# Side-chain replacements in a nanobody against a Paenibacillus protein

Target, a copper amine oxidase-like N-terminal domain-containing protein from Paenibacillus: MTVIINGGRTFPNVTQAYRVPFRPGLTIYQALAETGAVRFNFNGQIVSVSGVPIGGRTTYQLQLNGRVIPASLLSFPVQRNDSVALVLIFNPILREEEGELAYEQDFLGSSSEQD

Starting nanobody, numbered sequentially along the chain: QVQLVESGGGSVQAGGSLRLSCAASGNTYYVSTMGWFRQAPGKEREGVAAYRGADRKTYYADSVKGRFTVSLDNAKNTVYLQMNSLKPEDTALYYCAAMEKNVLSGLLDPENYDYWGQGTQVTVSA

Folding the sequences together gives this model.
Amino acid sequence: MTVIINGGRTFPNVTQAYRVPFRPGLTIYQALAETGAVRFNFNGQIVSVSGVPIGGRTTYQLQLNGRVIPASLLSFPVQRNDSVALVLIFNPILREEEGELAYEQDFLGSSSEQD
Amino acid sequence: QVQLVESGGGSVQAGGSLRLSCAASGNTYYVSTMGWFRQAPGKEREGVAAYRGADRKTYYADSVKGRFTVSLDNAKNTVYLQMNSLKPEDTALYYCAAMEKNVLSGLLDPENYDYWGQGTQVTVSA
């Protein structure tokens, strides 16, 4: 089975595929941990991916065969040909991240909310 | 830095019970695993039990299986060691330890642990 780390546009240098030997009962947690690239804390949160700290502006998306899944499925067993991915997401703090800077110029069609 | 404080040590007669506590404080965000270790006079430090948080898996040394139980209280950042059916051979200084790296094996290997408490004495009389 395969594990994919996808650093996205912000962390392209950590993007890598890992081959994890399949065995019956192998879980998503175990597959991620076997890469050596994914660190979990005591509460089961992912705290680092390929040396990139998770938290603040940096989050991730967990995927199974290209579909987004919740972290509550980490104990779920994989199949032989499954692909598990962690996609890193960097969200810069922008006042108009909800699209406001591009939209504040439009005086009648604008949907910007100022909070 | 992670600070670990053990409590609950003491003296009991063989067949008795004790409950050790380990309170963790400081920057615990990166802690992956908590372990219990012991060292008797003239012996090497040995792993007793461990709790890997991500999959909530417990590990025990063969000498304590069925007698000792690890549990936790997430609200208090505290890990417990319930010690039942105590034997004189269980007499030792008991340490709590924490590790940040993630390992699939060797959870009872003291070399994998980054932070250590000062220990609490357990004495079991015949």

All structures and binding effects described here are computed predictions, not experimental observations.

## 1. Y29I and E100Q

With Y29I in CDR1 and E100Q in CDR3, predicted binding is weaker than for the starting design, which remains the incumbent. Binder Tyr29 packs against target Val47 and hydrogen-bonds to the target's Ile54 backbone, while its own backbone bonds to target Asn41. In a shifted pose, Ile29 only grazes Asn41 and Val47, and Gln100 loses the backbone hydrogen bond that Glu100 makes to target Arg39. Either loss could contribute.

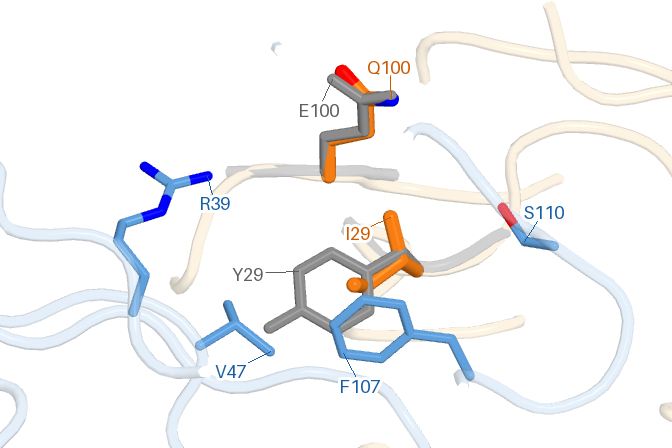
Y29I and E100Q near target Arg39 and Val47, with the old binder laid onto the new pose, old side chains gray, new ones orange and target residues blue. Each close-up shows one of several predicted models, with close polar atoms joined by dashes; the text counts only contacts that most of the models share.

## 2. Y30F and K101G

The design carrying Y30F in CDR1 and K101G in CDR3 comes out behind in the prediction. Phe30 retains the tyrosine's packing against target Val47, and Gly101 brushes target Arg39, where the lysine has no stable contact. Binder Asn102 gains a hydrogen bond to the target's Val38 backbone but stops packing against Arg39 and Phe40, possibly because glycine loosens the loop.

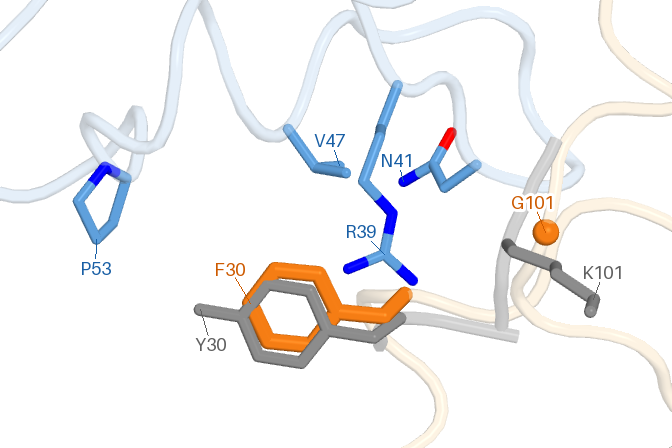
Y30F and K101G with target Arg39, Asn41, Val47 and Pro53.

## 3. Y29R and R52Y

Combining Y29R with the CDR2 replacement R52Y makes predicted binding much weaker. No reliable pose emerges, so the new contacts are unknown. The pair removes both the binder tyrosine lying against target Val47 and the arginine that packs on the target's own Tyr29.

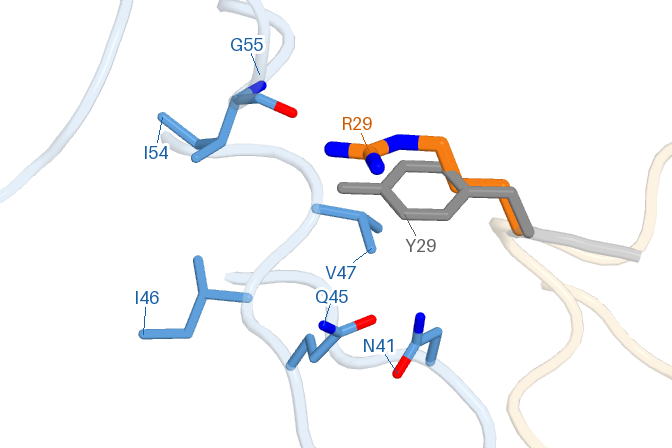
Y29R laid onto the earlier pose, near target Asn41, Val47 and Ile54.

## 4. A54H and N102V

For A54H in CDR2 with N102V in CDR3, predicted binding is greatly reduced and the placement of the nanobody is uncertain. In the incumbent, Ala54 sits against target Tyr29 and Phe40, where a histidine ring may not fit. Binder Asn102 packs on target Arg39 and Phe40 and hydrogen-bonds to the Phe40 backbone, a bond that valine's side chain cannot make.

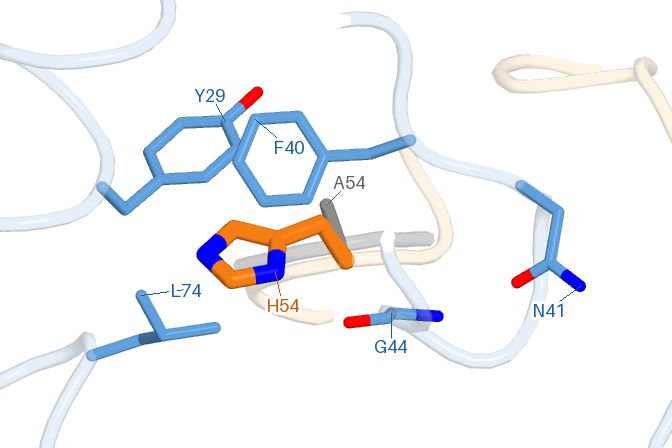
A54H with target Tyr29, Phe40 and Asn41.

## 5. Y30A and S32Y

The CDR1 pair Y30A and S32Y comes out far behind in the prediction, without a dependable pose. Alanine removes the ring that covers target Val47. Binder Ser32 lies at the edge of contact with target Phe40, Asn41 and Phe42, so a bulky tyrosine there might crowd this segment.

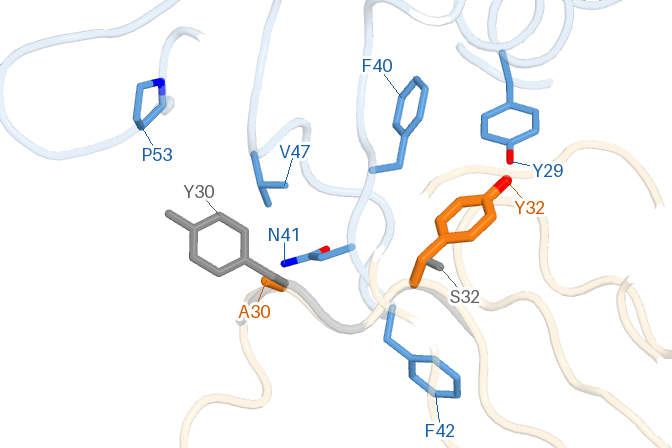
S32Y and Y30A laid onto the earlier pose, near target Phe40, Asn41, Phe42 and Val47.

## 6. D55T and N102D

With D55T in CDR2 and N102D in CDR3, predicted binding is improved, and this design becomes the incumbent. Neither new residue holds a lasting contact, whereas Asp55 packs on target Tyr29 and Asn102 engages target Arg39 and Phe40 in the starting design.

The pose moves, however. The backbones of binder Tyr30 and Gly53 now hydrogen-bond to target Arg39 and Tyr29, respectively, and binder Val31 packs against target Phe42. In exchange, binder Tyr51 eases away from Phe42, and binder Ala54 from target Tyr29 and Phe40. The benefit may come from this reseating, but it cannot be assigned to either replacement alone.

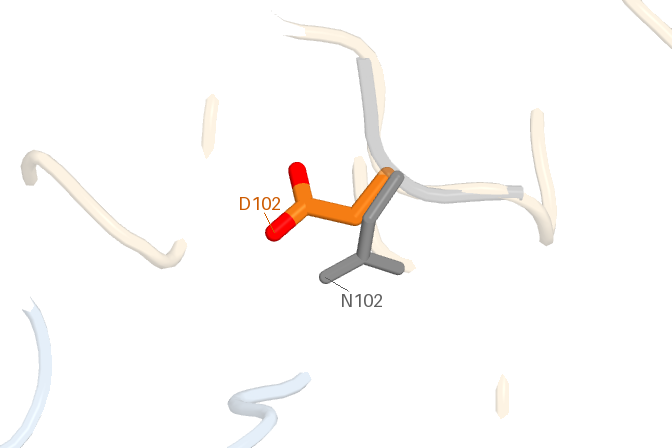
N102D with the old binder laid onto the new pose and no target residue close enough to be drawn.

## 7. S32N and G53H

Adding S32N in CDR1 and G53H in CDR2 leaves predicted binding much weaker than the incumbent's, with no well-defined complex. Both enlarge small residues close to the target: Ser32 borders target residues Phe40 to Phe42, and the Gly53 backbone bonds to target Tyr29. Crowding, or the loss of a backbone shape that glycine permits, is a plausible cause.

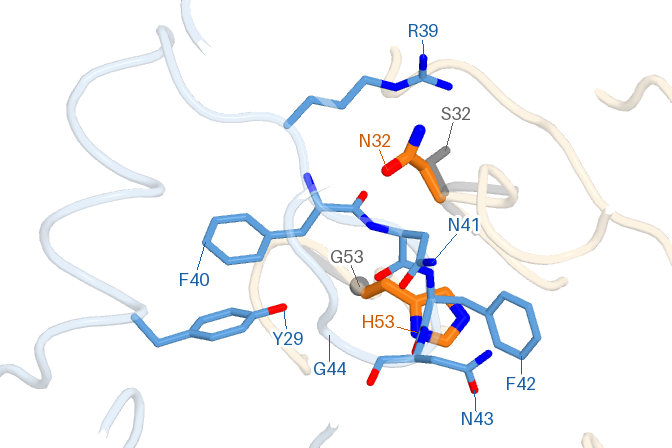
S32N and G53H laid onto the earlier pose, near target Tyr29, Phe40, Asn41 and Phe42.

## 8. Y51L and D109S

Y51L in CDR2 together with D109S in CDR3 sharply reduces predicted binding, and the pose is unresolved. The incumbent's contacts do little to explain this, since Tyr51 only skims target Phe42 and Asp109 makes no persistent contact. Either residue might instead support the shape of the binder's loops.

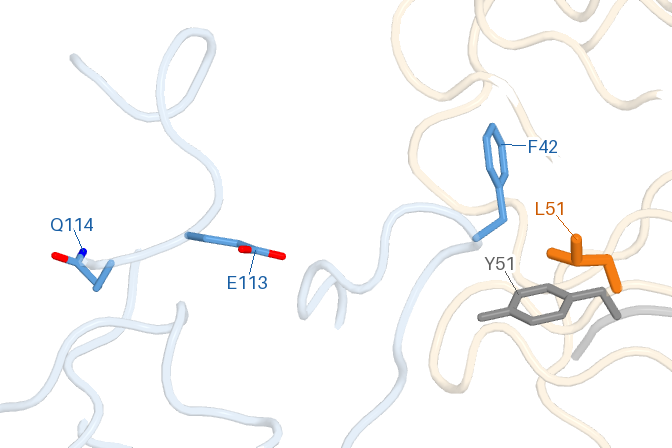
Y51L with target Phe42, Glu113 and Gln114.

## 9. Y30W and M34L

The CDR1 replacements Y30W and M34L come out ahead in the prediction and are carried forward in the new incumbent. Trp30 keeps the backbone hydrogen bond to target Arg39 and the packing on Val47, and its larger ring system also reaches target Pro53. Leu34 packs against target Phe42 as methionine does, and binder Thr28 now joins it there. Broader coverage of these nonpolar surfaces probably helps, although the replacements are not tested separately.

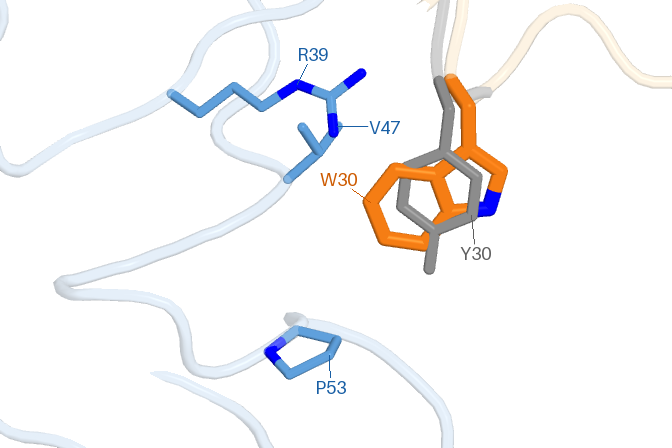
Y30W with target Arg39, Val47 and Pro53.

## 10. V31I and A54Y

Predicted binding is far weaker with V31I in CDR1 and A54Y in CDR2, and no trustworthy pose is obtained. Val31 both packs against target Phe42 and shares a backbone-to-backbone hydrogen bond with it, an arrangement that may be sensitive to side-chain size. Ala54 lies just within reach of target Tyr29, Ala33 and Phe40. As with histidine in design 4, there may be too little room for a ring.

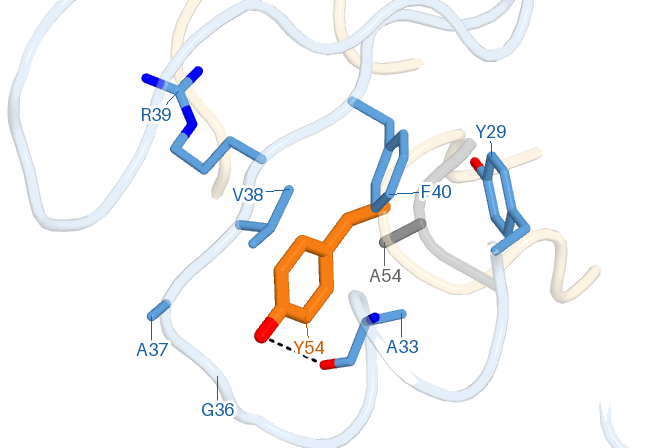
A54Y with target Tyr29, Ala33 and Phe40.

## 11. L34F and Y51I

When L34F in CDR1 is paired with Y51I in CDR2, the design falls far behind in the prediction and has no settled pose. Both positions face target Phe42, with Leu34 packed against it and Tyr51 at its margin. A rigid phenyl ring may fit less well than leucine or methionine, and isoleucine, like leucine in design 8, removes the aromatic ring at binder position 51.

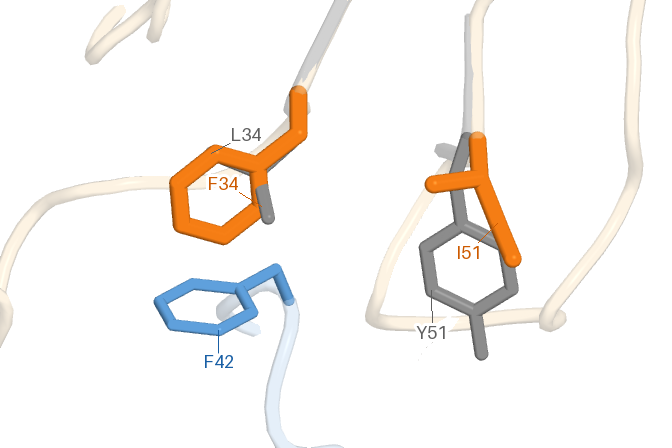
L34F and Y51I laid onto the earlier pose, beside target Phe42.

## 12. E100Y and K101R

The adjacent CDR3 replacements E100Y and K101R greatly reduce predicted binding. Tyr100 preserves the backbone hydrogen bond to target Arg39, and Arg101 touches that residue as lightly as the lysine does, so the contacts do not account for the result. Losing a negative charge near Arg39, as also happens with E100Q, is one possible reason.

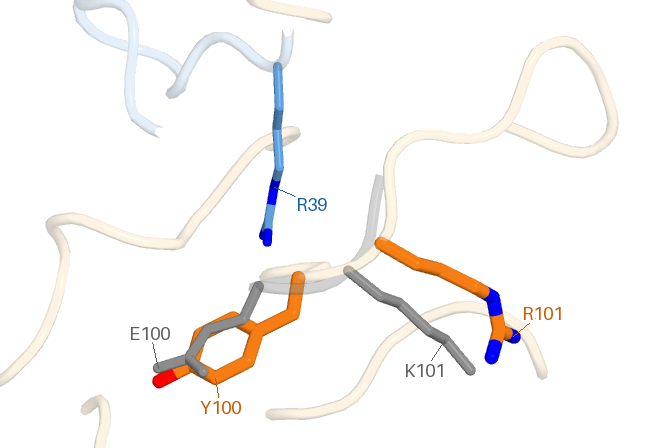
E100Y and K101R with target Arg39.

## 13. Y29D and L34H

With Y29D and L34H, both in CDR1, predicted binding is much weaker and the complex cannot be placed with confidence. Aspartate is short and charged, a poor substitute for a tyrosine that covers target Val47 and reaches the Ile54 backbone. Histidine puts a polar ring where leucine meets target Phe42. Both changes plausibly cost nonpolar packing.

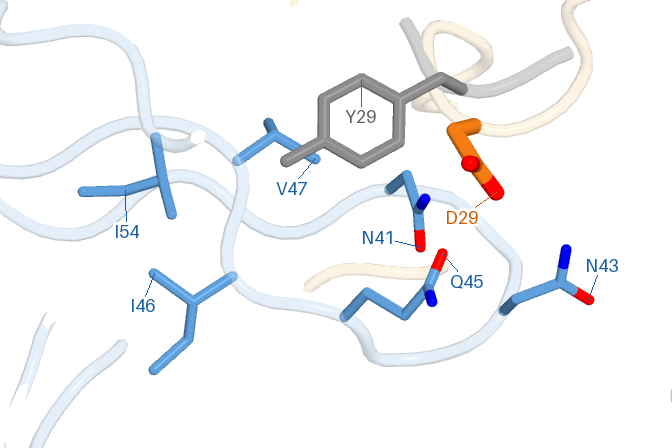
Y29D laid onto the earlier pose, near target Asn41, Val47 and Ile54.

## 14. Y29G and V31I

The design bearing Y29G and V31I in CDR1 comes out far behind in the prediction. Gly29 keeps the backbone hydrogen bond to target Asn41 but gives up the Val47 packing and the bond to Ile54. Ile31 reproduces valine's contacts with target Phe42, while binder Thr28 loses its own. The missing tyrosine side chain is the more apparent explanation, though a cost from isoleucine is not excluded.

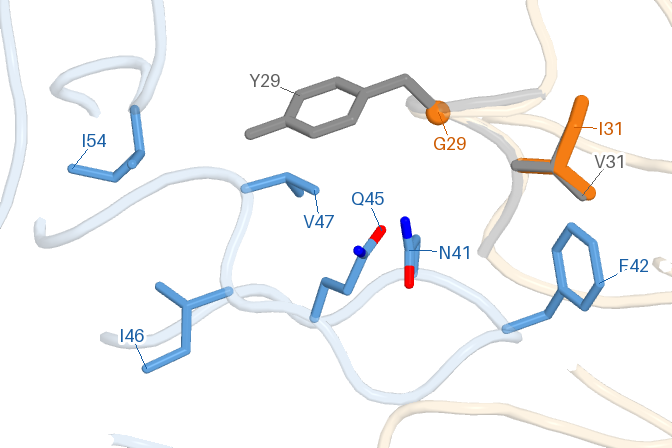
Y29G and V31I with target Asn41, Phe42, Val47 and Ile54.

## 15. Y29R and R56K

For Y29R in CDR1 with R56K in CDR2, predicted binding is greatly reduced. Arg29 maintains the tyrosine's contacts with target Asn41, Val47 and Ile54. Lys56 still packs on target Tyr29 but lacks the arginine's hydrogen bond to target Ser75. Elsewhere, binder Trp30 gains packing on target Arg39, and binder Asn74 a hydrogen bond to target Asn43. These contacts hardly explain so large a drop; the lost Ser75 bond or the exchange of a rigid ring for a flexible, charged chain may matter.

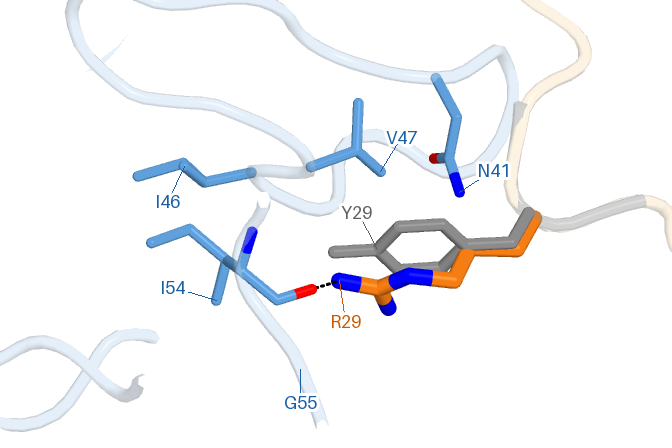
Y29R with the old binder laid onto the new pose, near target Asn41, Val47 and Ile54.

## The best design and what the target favors

Design 9 is the best overall. It carries Y30W, M34L, D55T and N102D, has a confidently modelled interface, and shows much stronger predicted binding than the start.

Final sequence: QVQLVESGGGSVQAGGSLRLSCAASGNTYWVSTLGWFRQAPGKEREGVAAYRGATRKTYYADSVKGRFTVSLDNAKNTVYLQMNSLKPEDTALYYCAAMEKDVLSGLLDPENYDYWGQGTQVTVSA

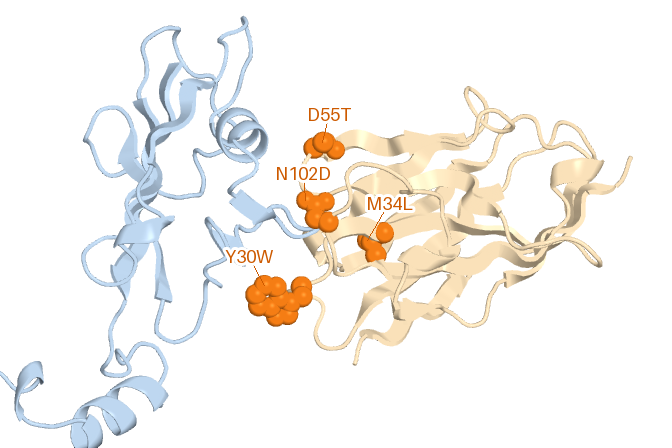
The final complex, with the target pale blue, the binder pale orange and side chains that differ from the start as orange spheres.

The predictions favor an interface led by CDR1, with the backbones of binder residues 29, 30 and 31 hydrogen-bonded to target Asn41, Arg39 and Phe42, respectively. They prefer tyrosine at binder position 29, covering target Val47 and bonding to Ile54, and a large aromatic at 30, where tryptophan spans target Val47 and Pro53. Target Phe42 appears to suit modest, largely nonpolar side chains, here the binder's Thr28, Val31, Leu34 and framework Leu72.

Around this core, binder Gly53 and Arg56 engage target Tyr29, with Arg56 also reaching Ser75. The binder's framework Asn74 and Asn77 meet target Asn43, and its Glu100 backbone bonds to target Arg39. Thr55 and Asp102 are favored as a pair despite making no stable target contact.

The predictions disfavor designs that replace the binder's Tyr29, Tyr51 or Glu100, enlarge Val31, Ser32, Gly53 or Ala54, or put a ring at position 34. Because every design changes two residues at once, these preferences remain inferences for any single position.